# Redesigning a Minibinder Interface, One Mutant at a Time

The target is a DUF4242 domain-containing protein from Bacteria.

Target sequence: MFVAVEHTIQDPEAFWAKAGEIVPNLPAHVKLHQCFPNKNGTRGICIWEGESVRAIQSYLDGQVGHVSSNEYFEVENKDSIALPSGITSSARSGRTSDDTTGRRAPGASAPPA

Starting binder sequence: MSKYSPRDERIVRRFMRRAERAIREVLPPEEAERKIRIGREIAEKMDPARKAIKSYYFYMRAAVMLSEDAKPEDKERFERNLEEAYEEAMSQ

Predicted complex (target, then binder):
Amino acid sequence: MFVAVEHTIQDPEAFWAKAGEIVPNLPAHVKLHQCFPNKNGTRGICIWEGESVRAIQSYLDGQVGHVSSNEYFEVENKDSIALPSGITSSARSGRTSDDTTGRRAPGASAPPA
Amino acid sequence: MSKYSPRDERIVRRFMRRAERAIREVLPPEEAERKIRIGREIAEKMDPARKAIKSYYFYMRAAVMLSEDAKPEDKERFERNLEEAYEEAMSQ
């Protein structure tokens, strides 16, 4: 399942340093698909995949909650809805089915911008 | 640091050298050196070498792309140079 995360970042330098530590080393069932920060890195909107909203929230608040305030809600990945500019079509998900198995999006798991 | 094999250490050091050259071309010297210091501190925590490269890549990309000290056209050049260095490092 997919989780949208809205970051309000009180300490951008510490936040992005911590992100550099955790993003390449995520738990097996946790994936970061998109990361859309504002220009100075004090806000961010990210798309995560995991077991539940609570699981993603517990993980992220544990890692960066001391330097950010974060909001979480469930979202869907729908191929018929426009993607942000700059996302490659080669990242097309093998998960175009309606199945709720929570299979990961392919291809776009490269480091976020 | 000598926690990697000689081959892996060479790959890491070449990647860091290329990434650091790229950041020095687009940020003021004081800011570039500060970002480099932070990135190296992150990478020193990583094992194996591939994780160090990925962490350094992620941080250096964020540090420049989210900086107000770099011009937009310089950010595009930095991104190309960093991606080339990353692809070289990860292909080995």

Every structure and every effect on binding in these notes is computed by a prediction model, not measured, and real binding may differ.

## Ser55Phe/Leu66Asn

Both mutations sit on the binder's third helix. In the parent sequence, here the starting binder, Ser55 hydrogen-bonds to the backbone of target Gly20, while Leu66 packs against target Trp16, Pro37 and Gly41. Introduced into the binder, Ser55Phe/Leu66Asn gives a predicted affinity that is severely compromised. The model no longer places the binder with confidence, so no new contacts can be read. A likely reason is that Asn puts a polar group where a greasy one met Trp16 and Pro37, but Phe55 may share the blame. The parent stays.

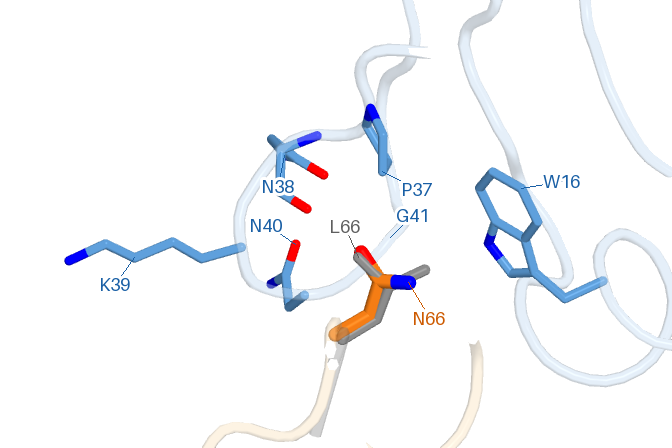
Leu66Asn laid onto the earlier design's pose, with the old side chain in gray, the new one in orange and target residues, including Trp16, Pro37 and Gly41, in blue. Each close-up shows one of several predicted models, with close polar atoms joined by dashes; only those that persist from model to model count as bonds in the text.

## Leu66Gln

This mutant changes position 66 alone, again replacing the Leu that packs on target Trp16, Pro37 and Gly41. In shorthand: mut=Leu66Gln vs ref=the parent sequence -> predicted far worse. The docked arrangement is again uncertain, and the new side chain's contacts stay unknown. With no second mutation to confuse matters, the loss belongs to Gln66. Its polar amide probably suits this largely nonpolar contact poorly. The parent is unchanged.

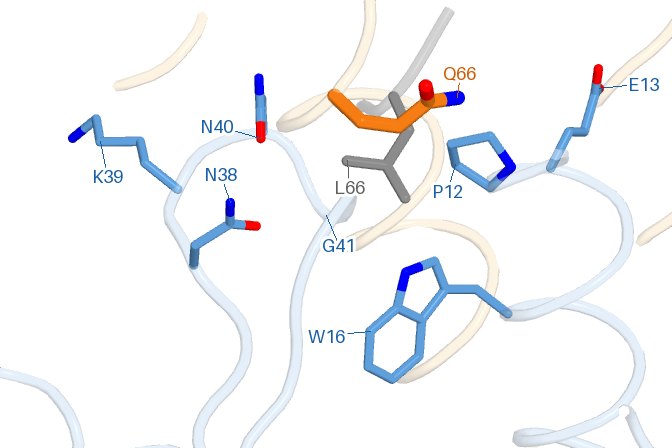
Leu66Gln, drawn with target residues including Trp16, Asn40 and Gly41.

## Lys51Asp/Phe58Met

Lys51 and Phe58 are both on helix 3. Lys51 hydrogen-bonds to target Asn25 and packs against it; Phe58 packs on target Ala19, Gly20 and Val23. Lys51Asp/Phe58Met is worth a look, because it is predicted to impair binding to the target strongly. The model offers no reliable pose to inspect. Met is still hydrophobic but lacks an aromatic ring, which may matter at 58, although the charge reversal at 51 could be equally responsible. The parent is kept.

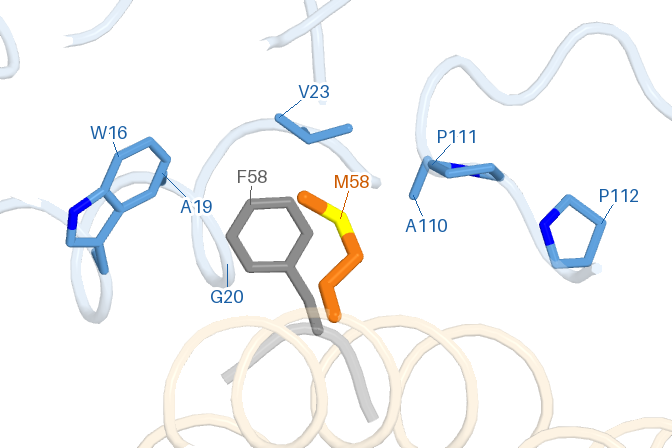
Phe58Met, drawn with target residues including Ala19, Gly20 and Val23.

## Lys54Tyr/Met65Asp

On helix 3 of the parent, Lys54 packs on target Pro24, and Met65 only grazes target Lys39. For binding to the target, Lys54Tyr/Met65Asp is predicted to be highly detrimental. Where the new side chains would settle is unclear. An acid near Lys39 might look attractive on charge alone, so simple electrostatics does not explain this result, and the pair cannot be separated. The parent remains in place.

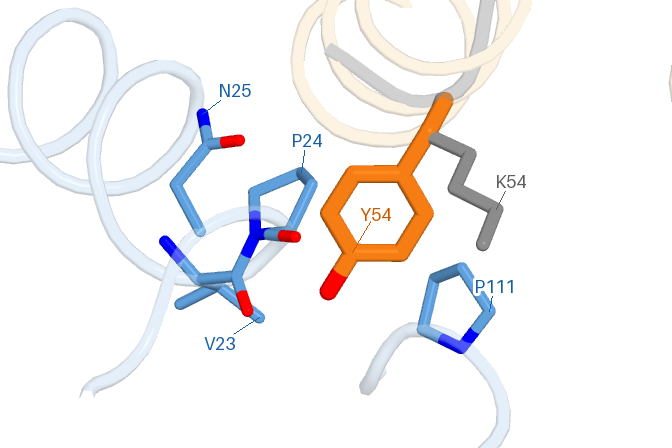
Lys54Tyr laid onto the earlier design's pose, with target residues including Pro24 and Asn25.

## Tyr57Val/Leu66Tyr

Tyr57, on helix 3, has no steady target contact in the parent, whereas Leu66 still packs on target Trp16, Pro37 and Gly41. The binder is changed by Tyr57Val/Leu66Tyr. What follows for binding is a predicted impairment, plain but not among the most severe. The interface is not confidently modelled. Tyr66 brings aromatic surface, but it is bulkier than Leu and carries a hydroxyl, so it may fit this spot less well. The contribution of Val57 is unknown. The parent stands.

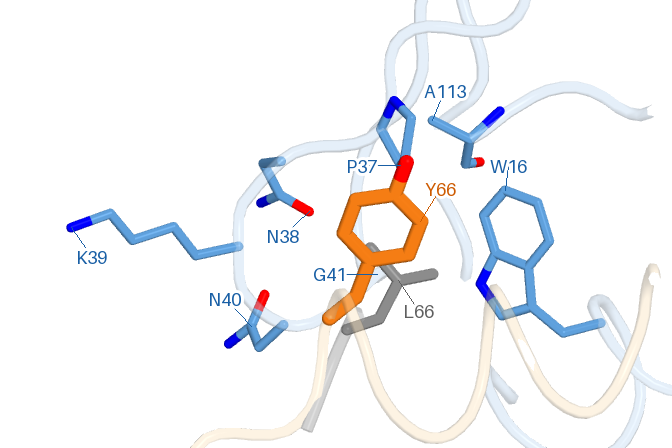
Leu66Tyr laid onto the earlier design's pose, with target residues including Trp16, Pro37 and Gly41.

## Arg50Gln/Phe58Gln

Arg50 begins without a steady target contact. Its helix 3 neighbor Phe58 packs on target Ala19, Gly20 and Val23. As long as Arg50Gln/Phe58Gln is included, the binder is expected to underperform the parent sequence by a wide margin. No dependable contacts emerge for either Gln. Replacing an aromatic ring with a polar amide beside Ala19 and Val23 is a plausible cause, though losing the positive charge at 50 cannot be excluded. The parent carries on.

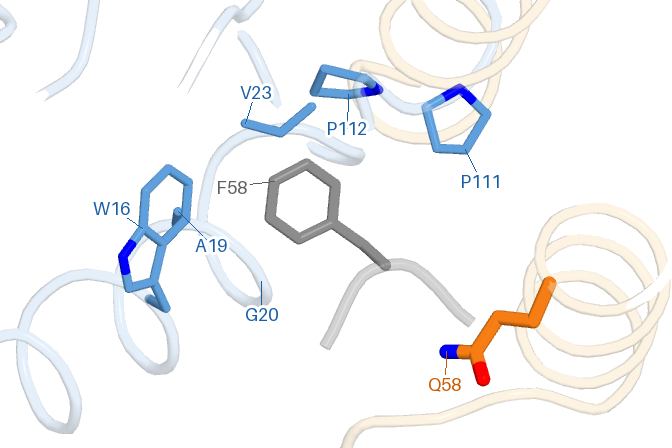
Phe58Gln laid onto the earlier design's pose, with target residues including Ala19, Gly20 and Val23.

## Ile42Val/Leu66Val

This mutant trims two aliphatic side chains. Ile42, on helix 2, packs on target Ala17 and Glu21; Leu66, on helix 3, packs on target Trp16, Pro37 and Gly41. Introduced into the binder, Ile42Val/Leu66Val gives a predicted affinity that is compromised. The model cannot settle on a pose. Val keeps the hydrophobic character but is smaller, so the likely problem is lost packing at one site or both. The parent does not change.

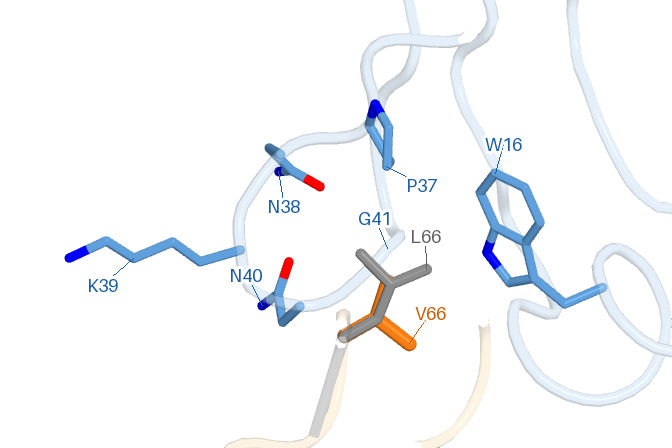
Leu66Val laid onto the earlier design's pose, with target residues including Trp16, Pro37 and Gly41.

## Lys45Gln/Tyr59Phe

Lys45, on helix 2, forms a salt bridge with target Glu21. Tyr59, on helix 3, packs on target Trp16 and Ala17. In shorthand: mut=Lys45Gln/Tyr59Phe vs ref=the parent sequence -> predicted far worse. The new contacts cannot be assigned. Gln is uncharged and cannot form the salt bridge with Glu21, which offers one likely reason; the missing Tyr hydroxyl offers another possibility. The parent is retained.

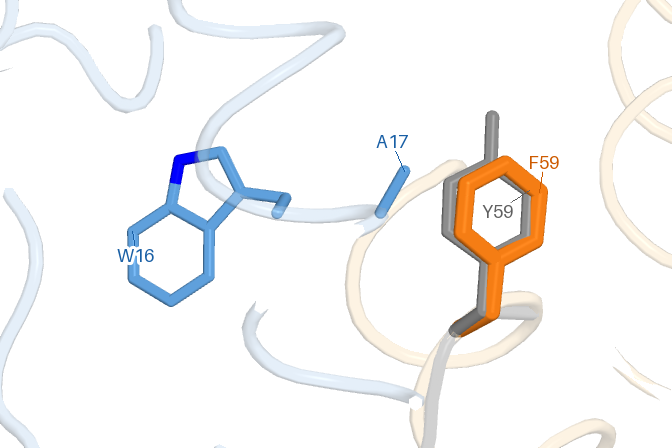
Tyr59Phe laid onto the earlier design's pose, with target residues Trp16 and Ala17.

## Ile38His/Lys51Ser

Ile38, on helix 2, packs on target Glu13, and Lys51, on helix 3, hydrogen-bonds to target Asn25. Ile38His/Lys51Ser is worth a look, because it is predicted to impair binding to the target, by a plain margin. The complex is not placed reliably. Ser is much shorter than Lys and may not reach Asn25, but the change from Ile to His may also contribute. The parent holds.

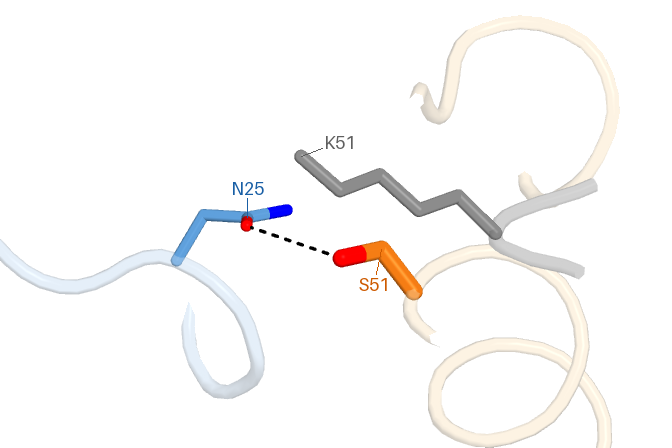
Lys51Ser, drawn with target residue Asn25.

## Met65Glu/Leu66Gly

These neighbors lie near the end of helix 3. Met65 has only a marginal contact with target Lys39, while Leu66 packs on target Trp16, Pro37 and Gly41. For binding to the target, Met65Glu/Leu66Gly is predicted to be highly detrimental. The pose is too uncertain to interpret. Gly has no side chain to cover Trp16 or Pro37, a probable source of loss, though Glu65 is not cleared. The parent is not replaced.

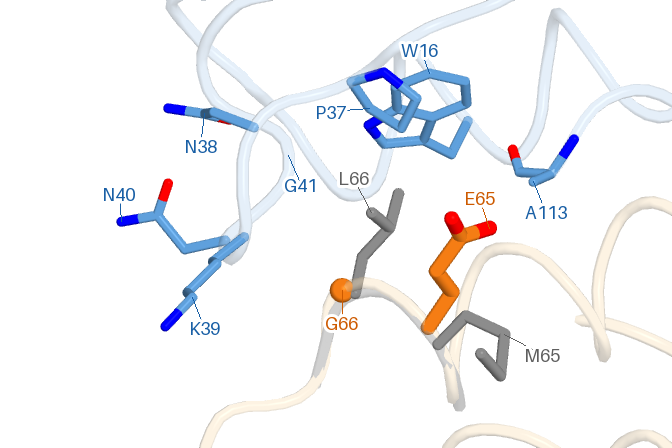
Leu66Gly and Met65Glu laid onto the earlier design's pose, with target residues including Trp16, Pro37 and Lys39.

## Phe58Trp/Leu66Ile

Both mutations fall on hydrophobic helix 3 contacts: Phe58 with target Ala19, Gly20 and Val23, and Leu66 with target Trp16, Pro37 and Gly41. The binder is changed by Phe58Trp/Leu66Ile. What follows for binding is a large predicted enhancement. The pose shifts. Trp58 keeps the old contacts and adds target Trp16 and Cys35; Ile66 keeps its set and adds Asn40, while binder Met65 now packs on Pro37. Trp's larger aromatic surface probably helps, but the mutations were not separated. This mutant becomes the parent sequence.

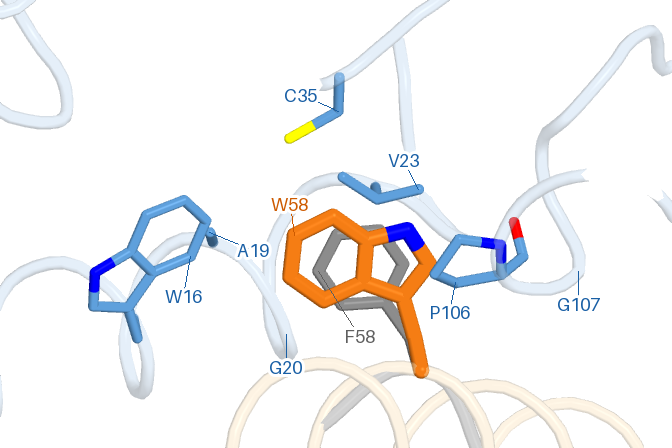
Phe58Trp, with the old binder laid onto the new pose and target residues including Trp16, Val23 and Cys35.

## Met46Gln

Met46 lies in the loop between helices 2 and 3, where it packs on target Glu21. As long as Met46Gln is included, the binder is expected to outbind the parent sequence, by a plain margin. The pose shifts again: Gln46 hydrogen-bonds to target Asn25, and binder Lys51 now also packs on Pro24. A polar side chain likely suits the neighborhood of Glu21 and Asn25 better than Met does. As a single mutation, it earns the credit, and it is carried forward.

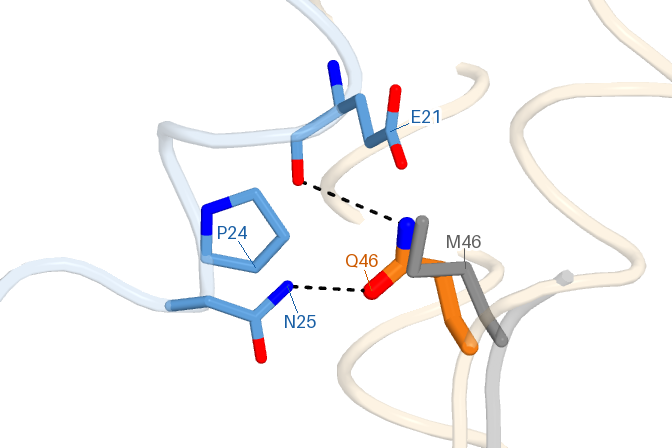
Met46Gln, drawn with target residues Glu21, Pro24 and Asn25.

## Arg61Thr/Ile66His

In the current parent, Arg61 on helix 3 hydrogen-bonds to the backbone of target Ala108, and Ile66 packs on target Trp16, Pro37 and Gly41. Introduced into the binder, Arg61Thr/Ile66His gives a predicted affinity that is severely compromised. The model loses its confident pose. His is more polar than Ile and probably a poorer partner for this hydrophobic patch, but the loss of Arg61 may matter too. The parent is untouched.

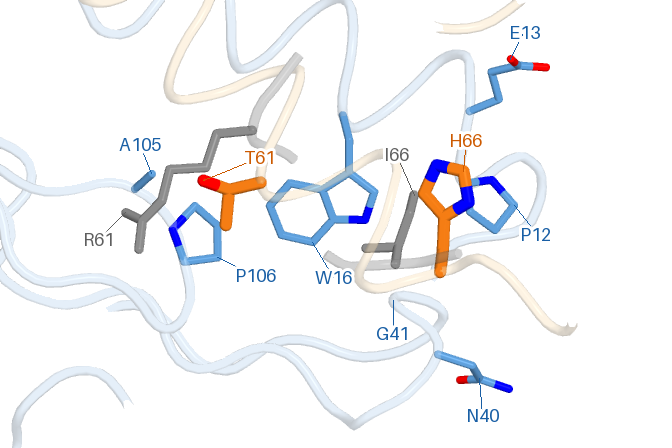
Ile66His and Arg61Thr, drawn with target residues including Trp16, Asn40 and Gly41.

## Pro48Asn/Met65Lys

Pro48 is a loop residue without a steady target contact; Met65, on helix 3, packs on target Pro37. In shorthand: mut=Pro48Asn/Met65Lys vs ref=the parent sequence -> predicted far better. Asn48 still makes no steady contact, and Lys65 still packs on Pro37. Elsewhere, binder Ile42 gains packing on Gly20, and Lys45 on Glu21. Lys can rest its carbon chain on Pro37 while keeping a charged end, but the contacts do not fully explain so large a gain, nor which mutation drives it. Both are carried forward.

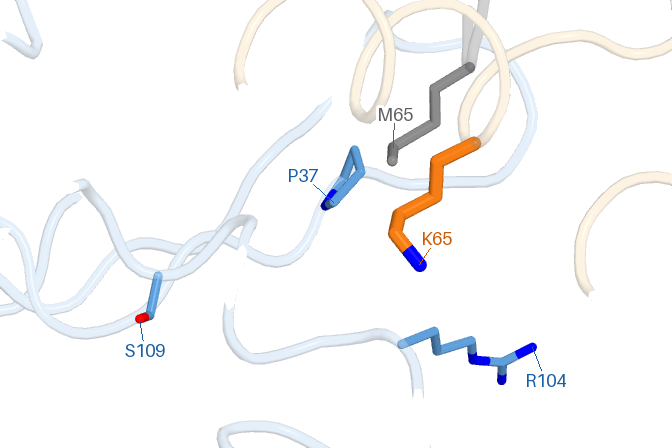
Met65Lys, drawn with target residues Pro37, Arg104 and Ser109.

## Ser55Leu/Glu83His

Ser55, on helix 3, hydrogen-bonds to the backbone of target Gly20 and packs on Pro24. Glu83, on helix 4, has no steady target contact. Ser55Leu/Glu83His is worth a look, because it is predicted to impair binding to the target strongly. No trustworthy pose results. Leu cannot make the side-chain hydrogen bond that Ser makes to Gly20, the likeliest reason, although His83 was changed at the same time. The parent is kept.

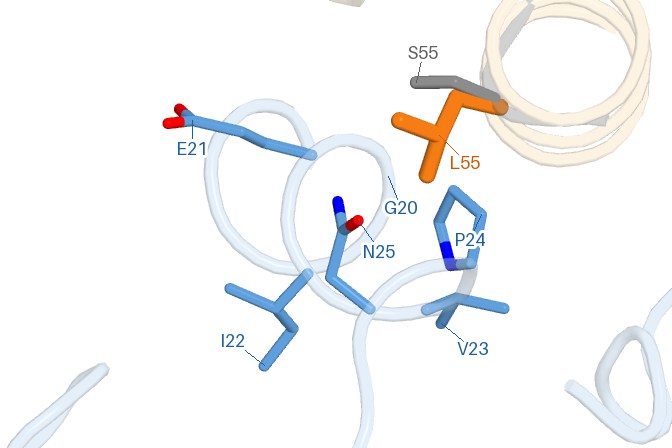
Ser55Leu laid onto the earlier design's pose, with target residues including Gly20 and Pro24.

## Arg61Met

Arg61 no longer has a steady target contact in the current parent. For binding to the target, Arg61Met is predicted to be neutral. Met61 makes no steady contact either, though the pose shifts and binder Lys65 loses its packing on Pro37. With no steady contact at 61 before or after, a small effect is unsurprising. The parent is not replaced.

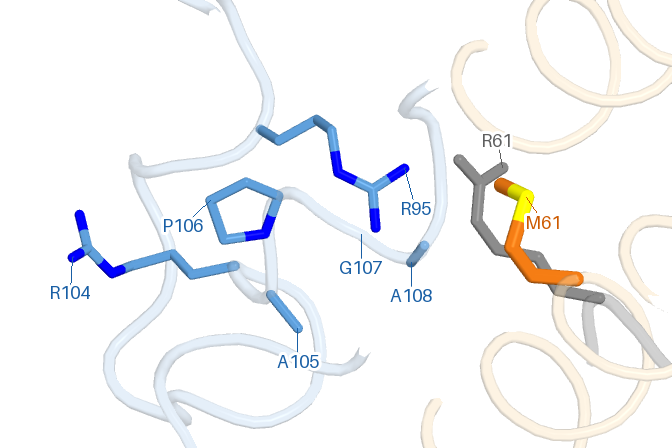
Arg61Met, drawn with target residues including Arg104, Gly107 and Ala108.

## The Final Sequence

The best design overall combines Met46Gln, Pro48Asn, Phe58Trp, Met65Lys and Leu66Ile. It is predicted to bind far better than the starting binder.

Final binder sequence: MSKYSPRDERIVRRFMRRAERAIREVLPPEEAERKIRIGREIAEKQDNARKAIKSYYWYMRAAVKISEDAKPEDKERFERNLEEAYEEAMSQ

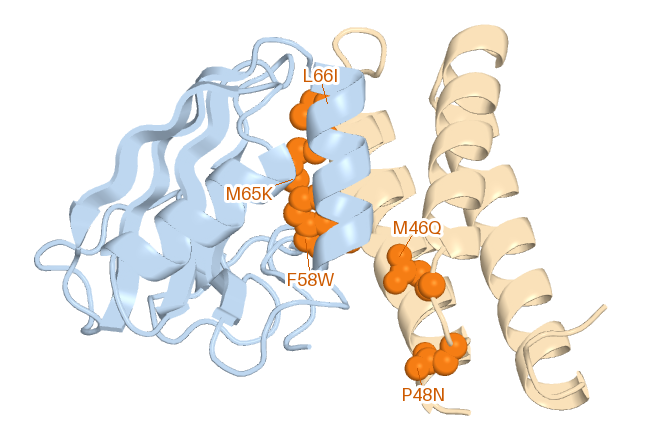
The whole final complex, with the target in pale blue, the binder in pale orange and the side chains that differ from the start as orange spheres.

## What This Target Wants from a Binder

The predictions favor a hydrophobic center on helix 3. Position 58 appears to want a large aromatic: Trp reaches target Trp16, Ala19, Gly20, Val23, Leu32, Cys35 and Pro111 in the final model, while mutants with Met or Gln there fare far worse. Position 66 favors a mid-sized aliphatic, Leu or Ile, against Trp16 and Pro37. Gln alone is strongly unfavorable, and mutants carrying Asn, His, Gly, Val or Tyr also lose, though always with a partner mutation.

Around this center, polar and charged groups have their place. Gln46 is favored on its own evidence, and in the final model it hydrogen-bonds to Asn25 and the backbone of Glu21. Ser55 looks best left small and polar, since mutants with Phe or Leu there fail. Arg34 and Lys45 form salt bridges with the acidic Glu13 and Glu21; Arg34 was never varied, and Lys45 only alongside Tyr59. Lys51, which contacts Asn25, also seems worth keeping. At 65, Lys appears in a winning pair and acids in losing ones, so a basic residue is the safer choice. Position 61 tolerates Met.

What to avoid, then, is polarity at 66, loss of the aromatic at 58, and bulky greasy residues at 55. Where mutations came in pairs, these remain cautious readings, best checked one mutation at a time.